The surface we are looking at was a largely hydrophobic face of beta strands, bordered by a loop and a few charged side chains. It belonged to an HTH bat-type domain-containing protein from Halobacteria, and a helical minibinder of 69 residues lay across it.

The target: MPHLRLKLDAAAAEDWLATLSTELPDALFKVLTTIPAGEGLLGIVEVQHTGREPLDHHFEDASQVNSYEVIHEDDQIVLLQFTSRMTESYDVLLTSGTVPQYPVILQDGWFSAELLGSQDGLSEYLDELSVVGIPYEIVSVTHTHDPGELLTERQWQVLTEAVERGYYETSRRCTLVELAETFDINKSSMSKLLQRAEMRIVKEFVAEATR

The starting binder: SSSENKKKGFIKLAKIISKLIKKAEKYKDKGDIEYIEYMIQAQGLLDVMIRLAEDDPELYKLLIEFLKQ

Predicted complex (target, then binder):
Amino acid sequence: MPHLRLKLDAAAAEDWLATLSTELPDALFKVLTTIPAGEGLLGIVEVQHTGREPLDHHFEDASQVNSYEVIHEDDQIVLLQFTSRMTESYDVLLTSGTVPQYPVILQDGWFSAELLGSQDGLSEYLDELSVVGIPYEIVSVTHTHDPGELLTERQWQVLTEAVERGYYETSRRCTLVELAETFDINKSSMSKLLQRAEMRIVKEFVAEATR
Amino acid sequence: SSSENKKKGFIKLAKIISKLIKKAEKYKDKGDIEYIEYMIQAQGLLDVMIRLAEDDPELYKLLIEFLKQ
Repeated sequence: MPHLRLKLDAAAAEDWLATLSTELPDALFKVLTTIPAGEGLLGIVEVQHTGREPLDHHFEDASQVNSYEVIHEDDQIVLLQFTSRMTESYDVLLTSGTVPQYPVILQDGWFSAELLGSQDGLSEYLDELSVVGIPYEIVSVTHTHDPGELLTERQWQVLTEAVERGYYETSRRCTLVELAETFDINKSSMSKLLQRAEMRIVKEFVAEATR
Repeated sequence: SSSENKKKGFIKLAKIISKLIKKAEKYKDKGDIEYIEYMIQAQGLLDVMIRLAEDDPELYKLLIEFLKQ
């Protein structure tokens, strides 16, 4: 599944949270959750800052914010929940069917995000960003595989145990026979299971390396 | 009080996690990407709850009660 890493100049597109972050340029915002709530958005954000500047009046002054609540505050972070009008940046995620890796980082008007989706979904996401006028910079496009999608559940279990027992160390700490006994199968069956799992991983690694 | 506000915030996180899991359940049999999205968010918030409960006996008690559900 392809991964798209990008930066969005959301303050230039008048995203209210991004605009707020420009008022606190040294503060690191971590968006931990975003959920559609009615016609708007519910979010939880963690703000890490130096100087310990109060945040609540900034949220009070934002006209798109319907409500906010400080969940937690100490000398290192503030954790806030808010409800707001829907943002264009989140709406583009919904319409393209792409999934951000949380937390999404925000600093000084720029979101830094890593998105998961199909090649078509990510392409549609970028097209829609251009349509709504959100400037962006692509950082990288990579193809990574979820190990569970690459391997069957059985292959994953066996491979994980083999690694844990030191089967793949240069000074092997576990034999094939010992591994087979753990899973209550014969040596030949264990050998075939491992070979199939290894083949899938090697093929994927070579494919990823030649992109 | 500050202690009471911390408890209210903690309970609110627990309610949001429960809502996320409930939303995710709508999609789990369909294999939809929305299931993964809601579960990632729920796990991230649970990690925050664990961090907040560290060295706070009252929050730790609330965390244990939440996990029993």

Every structure and outcome here came from a predictive model, and real binding may differ. Mutations were always in the binder, and the residues they touched were the target's.

## Variant 1: I40V and Q41I

Let's begin in the second helix. Ile40 brushed the target's Gln101 and Tyr102, while Gln41 lay against Tyr102 and hydrogen-bonded to Thr33 and the Thr34 backbone. With I40V and Q41I, the variant was predicted to bind worse, and the model could not place it reliably. Losing glutamine's hydrogen bonds may have mattered, though two residues changed together.

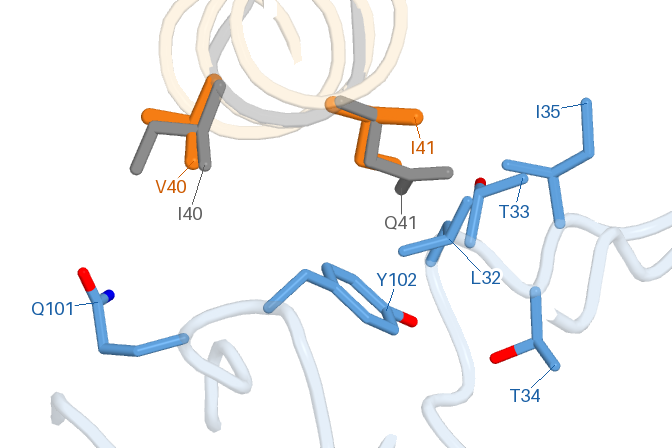
Q41I and I40V near the target's Thr33, Thr34 and Tyr102, with old side chains gray, new ones orange and target residues blue. Only one of the repeated predictions is pictured each time, with dashes for its possible hydrogen bonds; a bond that most other predictions lack is treated as absent in the text.

## Variant 2: Q41M

Q41M alone replaced that partner of Thr33 and Thr34 with methionine. It came out behind the start in the prediction, again without a dependable placement. Methionine has similar reach but no amide, which suggested that length was not enough.

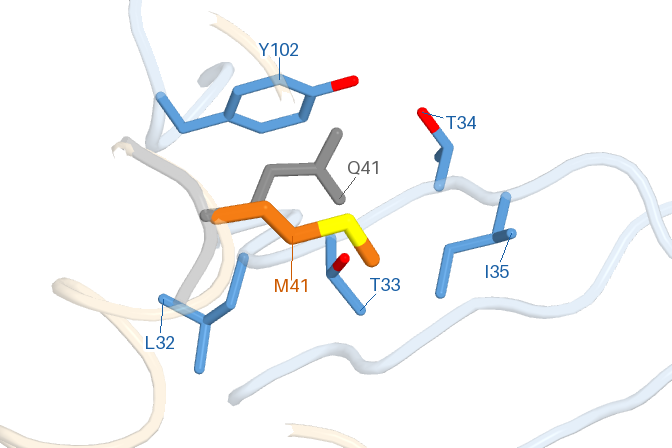
Q41M beside the target's Thr33, Thr34 and Tyr102.

## Variant 3: E37K and R51Y

Elsewhere on that helix, Glu37 touched the target's Val99, and Arg51 formed a salt bridge with Glu46. Combining E37K and R51Y gave a poorer predicted binder whose position was uncertain. Tyrosine cannot keep a salt bridge, but the charge reversal could also have contributed.

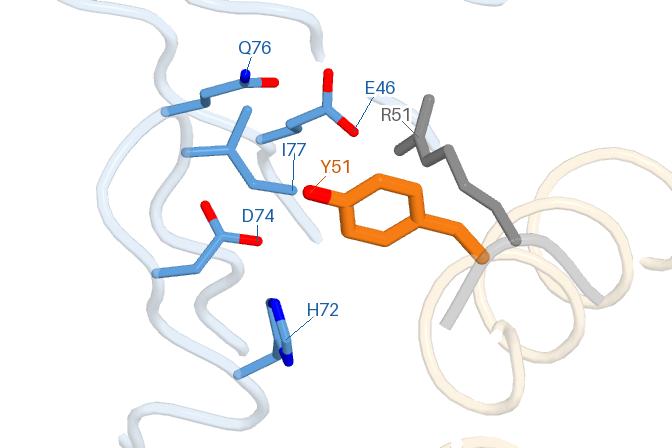
R51Y near the target's Glu46 and His72.

## Variant 4: Q41L

Q41L put leucine in place of the glutamine bonded to Thr33 and Thr34. By the model, it was less likely to bind than the start, and no clear arrangement emerged. This strand edge apparently needed a polar partner.

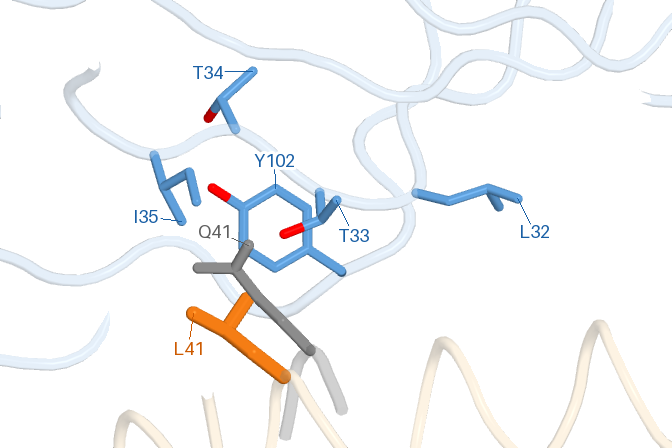
Q41L beside the target's Thr33, Thr34 and Tyr102.

## Variant 5: I36R

I36R changed a second-helix residue with no consistent target contact. The variant was predicted to bind better and became the best design so far. The binder shifted, Arg36 grazed the target's Leu116, and the binder's Lys19 met Ile35. Such light contacts did not really explain the gain.

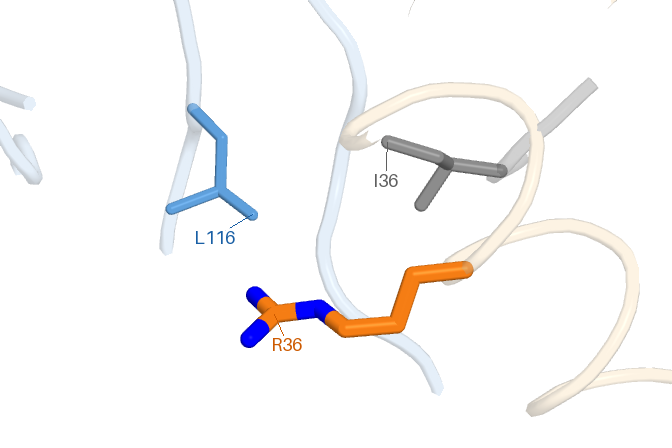
I36R near the target's Leu116.

## Variant 6: N5K

In the first helix, N5K replaced an asparagine that also lacked a steady partner. The prediction was essentially unchanged, so we kept Asn5. Lysine found no lasting contact either.

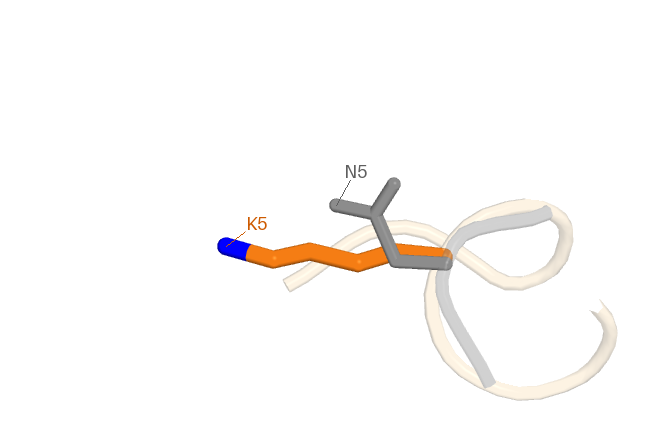
N5K, with no target residue close enough to draw.

## Variant 7: I16V and L45F

Ile16 in the first helix and Leu45 in the second both touched the target's Ile44, and Leu45 also reached Leu32. The I16V and L45F variant scored below the best design so far in the model. Phe45 spread across Thr33, Ile35, Leu42 and Ile44, while Val16 made only faint contact. The binder moved, and its Leu13 left Ile71 and Leu79, perhaps the price of redistributing bulk.

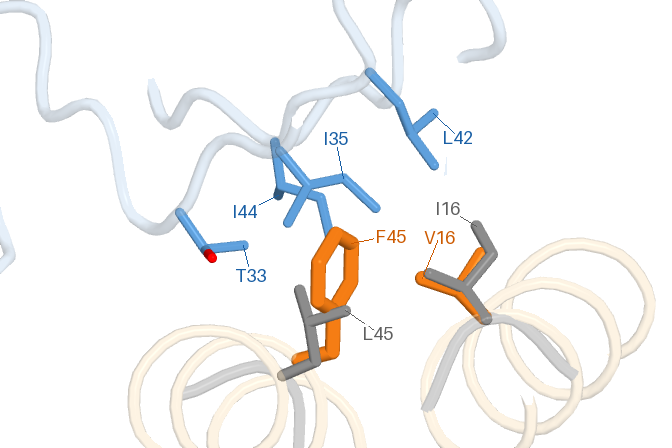
L45F and I16V among the target's Thr33, Ile35, Leu42 and Ile44.

## Variant 8: E37D and L45F

Next, E37D shortened the glutamate lying against Val99 and Gln101, while L45F enlarged the leucine over Leu32 and Ile44. Predicted binding was far worse, with no trustworthy placement. Both Phe45 variants had fallen behind, hinting at crowding, but neither isolated that mutation.

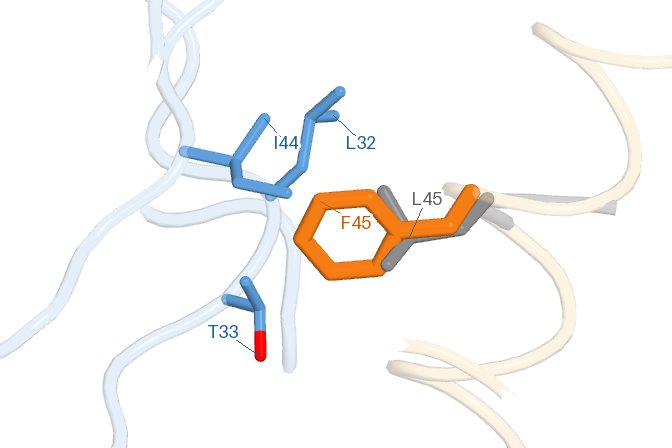
L45F near the target's Leu32, Thr33 and Ile44.

## Variant 9: K12R and G44A

Lys12, in the first helix, touched the target's Gln81 and formed a salt bridge with Glu69. Gly44, in the second, had no regular partner. K12R with G44A came out ahead in the prediction, and both were carried forward. Arg12 kept the bridge and added a hydrogen bond to Gln81, while Ala44 reached Tyr102. Either could have helped, and alanine also favors helices more than glycine does.

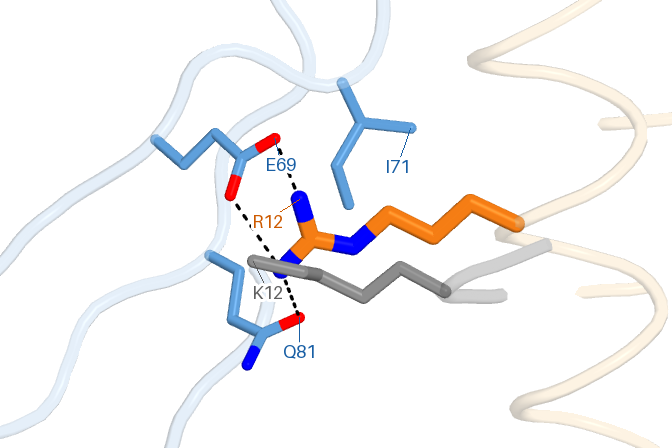
K12R beside the target's Glu69, Ile71 and Gln81.

## Variant 10: Q41V

Back at Gln41, which touched Thr33 and Tyr102 and bonded to the Thr34 backbone, came Q41V. This was a much poorer predicted binder, which the model could not position with confidence. Like the other nonpolar replacements, valine had no side-chain hydrogen bond to offer.

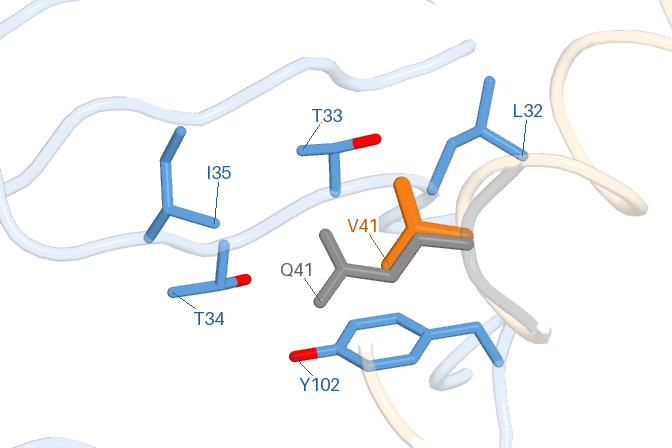
Q41V beside the target's Thr33, Thr34 and Tyr102.

## Variant 11: I40S

Next door, Ile40 now rested on the loop residues Gln101 and Tyr102. I40S was predicted to bind far better and became the best design so far. Serine kept both contacts and hydrogen-bonded to the Tyr102 backbone, although the binder's Gln41 lost its bond to Thr34. A small hydroxyl probably suited the loop's exposed backbone better than a bulky hydrocarbon.

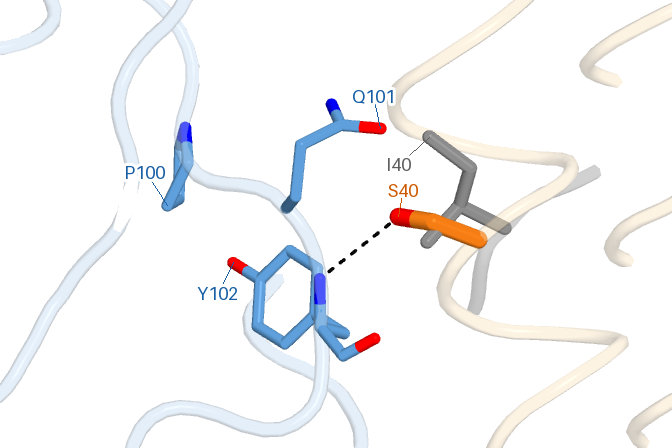
I40S against the target's Pro100, Gln101 and Tyr102.

## Variant 12: R36K and A44S

Arg36 touched the target's Leu116, and Ala44 touched Leu32 and Tyr102. R36K with A44S came out about level in the prediction and was not kept. Those contacts survived, and Ser44 added a hydrogen bond to the Leu32 backbone. An extra bond, then, did not guarantee a gain.

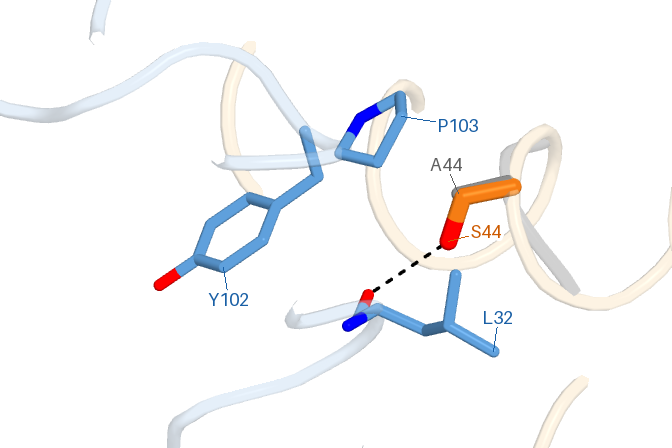
A44S near the target's Leu32, Tyr102 and Pro103.

## Variant 13: E37K

E37K, this time alone, reversed the charge beside the target's Val99. The model judged it less likely to bind than the best design so far. Lysine still touched Val99, while the binder's Arg12 lost its bond to Gln81 and Gln41 regained its bond to Thr34. Positive charge may have been unwelcome, but the contacts gave no clear reason.

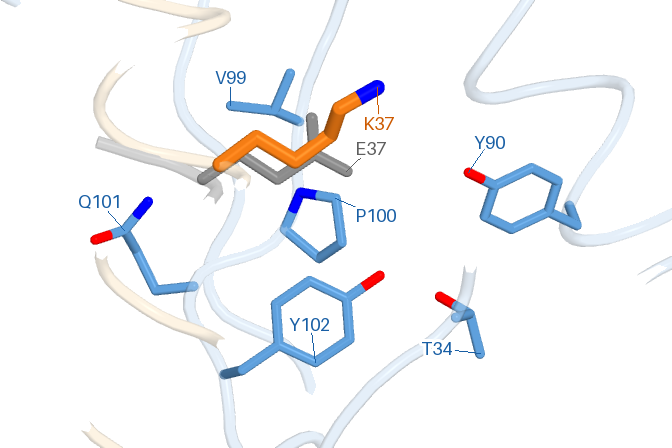
E37K near the target's Val99, Pro100 and Tyr102.

## Variant 14: Q41S and A44T

Gln41 lay against Thr33 and Tyr102, and Ala44 against Leu32 and Tyr102. Together, Q41S and A44T came out behind in the prediction. Ser41 hydrogen-bonded to Thr33 and the Leu32 backbone, while Thr44 traded Tyr102 for Pro103. Polarity at 41 may have preserved the docking, with the shorter reach or threonine's branching exacting a cost.

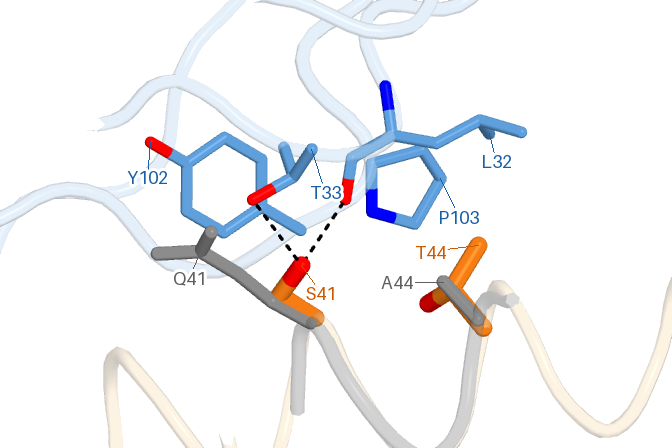
Q41S and A44T among the target's Leu32, Thr33, Tyr102 and Pro103.

## Variant 15: A44W

A44W put the largest side chain where alanine met Leu32 and Tyr102. It scored far below the best design so far in the model. Tryptophan bonded to the Tyr102 backbone and touched Pro103, but left Leu32. The binder's first helix also lost contacts with Ile71, His72 and Gln81, suggesting that the ring was too large for this spot.

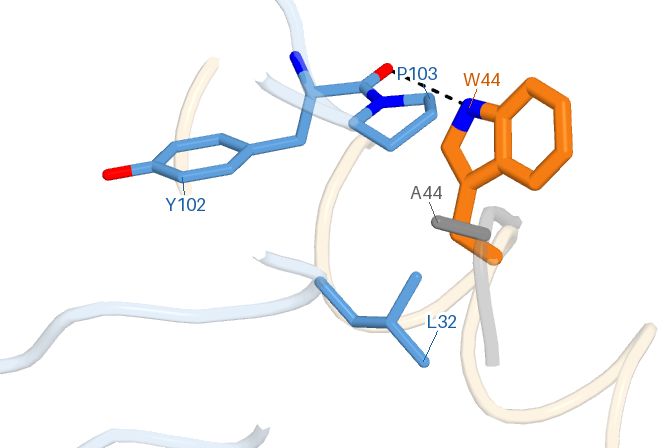
A44W near the target's Leu32, Tyr102 and Pro103.

## Variant 16: D32V and R51V

Toward opposite ends of the second helix, Asp32 skimmed the target's Met1, and Arg51 paired with Glu46 despite the nearby Lys30. With D32V and R51V, the variant was predicted to bind far worse. It docked differently, with Val51 against Val99 and Val206, and Val32 faintly touching Ile71, His72 and Leu79. The lost charges may have helped orient the binder.

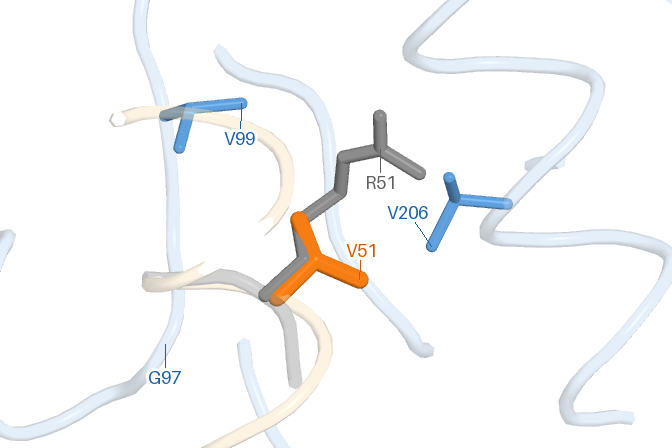
R51V near the target's Gly97, Val99 and Val206.

## Variant 17: I16F and E37W

I16F and E37W placed aromatic rings where Ile16 touched the target's Ile44 and Glu37 touched Val99. The result was a better predicted binder, and both were kept. Phe16 covered Thr33, Ile35, Leu42 and Ile44. Trp37 met Pro36, Val99 and Tyr102, hydrogen-bonding to that tyrosine, and the binder's Gln41 recovered its bond to Thr34. Broader hydrophobic coverage was a plausible reason.

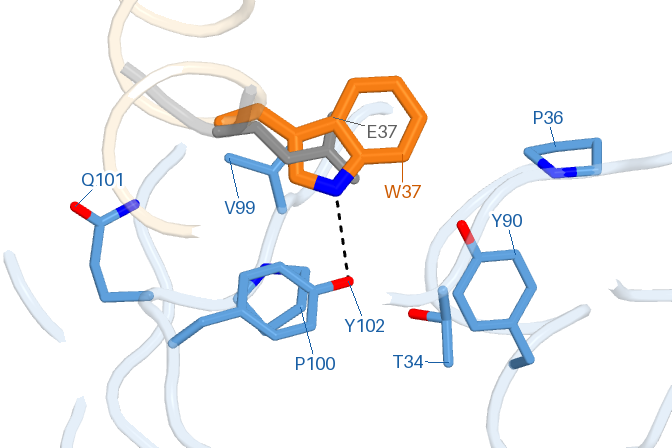
E37W near the target's Pro36, Val99 and Tyr102.

## Variant 18: W37S

W37S removed the ring lying against Pro36, Val99 and Tyr102. Predicted binding stayed about the same, and we retained tryptophan. Serine touched Val99 and bonded to the Pro100 backbone. So the ring seemed dispensable, hinting that Phe16 drove the earlier gain, although I16F was never tried alone.

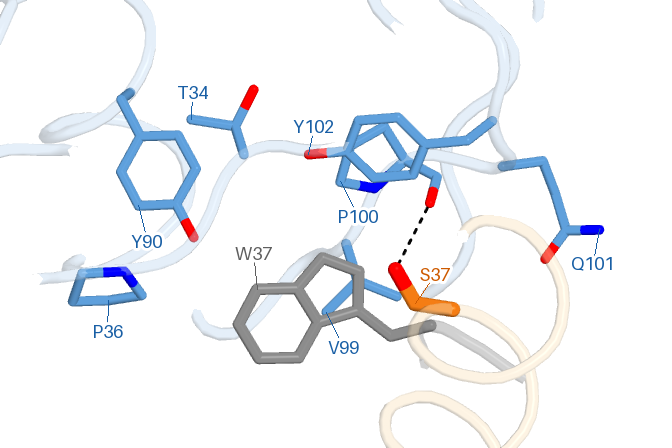
W37S near the target's Val99, Pro100 and Tyr102.

## What this target wants

The best design overall was variant 17, carrying K12R, I16F, I36R, E37W, I40S and G44A. It had a confidently modelled interface and was predicted to bind far better than the start.

Its sequence: SSSENKKKGFIRLAKFISKLIKKAEKYKDKGDIEYRWYMSQAQALLDVMIRLAEDDPELYKLLIEFLKQ

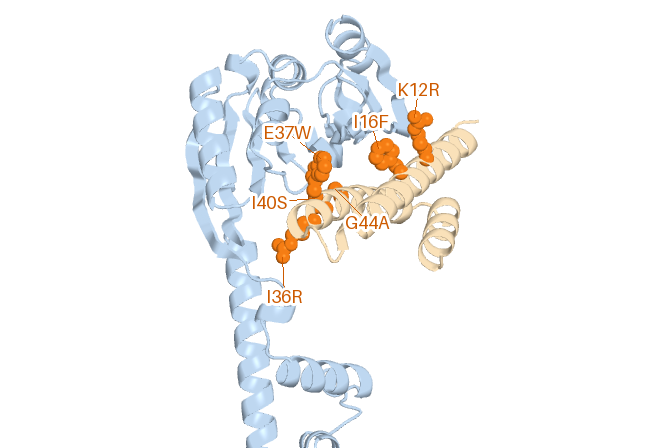
The final complex, with the target pale blue, the binder pale orange and the changed side chains as orange spheres.

So what did the predictions favor? Over the strands, they favored hydrophobic binder residues: Leu13 on the target's Ile71 and Leu79, Phe16 across Ile35, Leu42 and Ile44, and Leu45 and Val48 on Leu32. Within that contact, they favored polar Gln41 facing Thr33 and Thr34, Ser40 bonding to the Tyr102 backbone, and a small residue, alanine or serine, at 44.

Around the rim, the favored design paired its Arg12 and Arg51 with the target's Glu69 and Glu46. Arginine beat isoleucine at binder position 36, and position 37 accepted tryptophan or serine.

The predictions argued against nonpolar residues at 41, tryptophan at 44 and lysine at 37. Phenylalanine at 45 and the loss of Arg51 also looked unfavorable, though each was seen only alongside another mutation.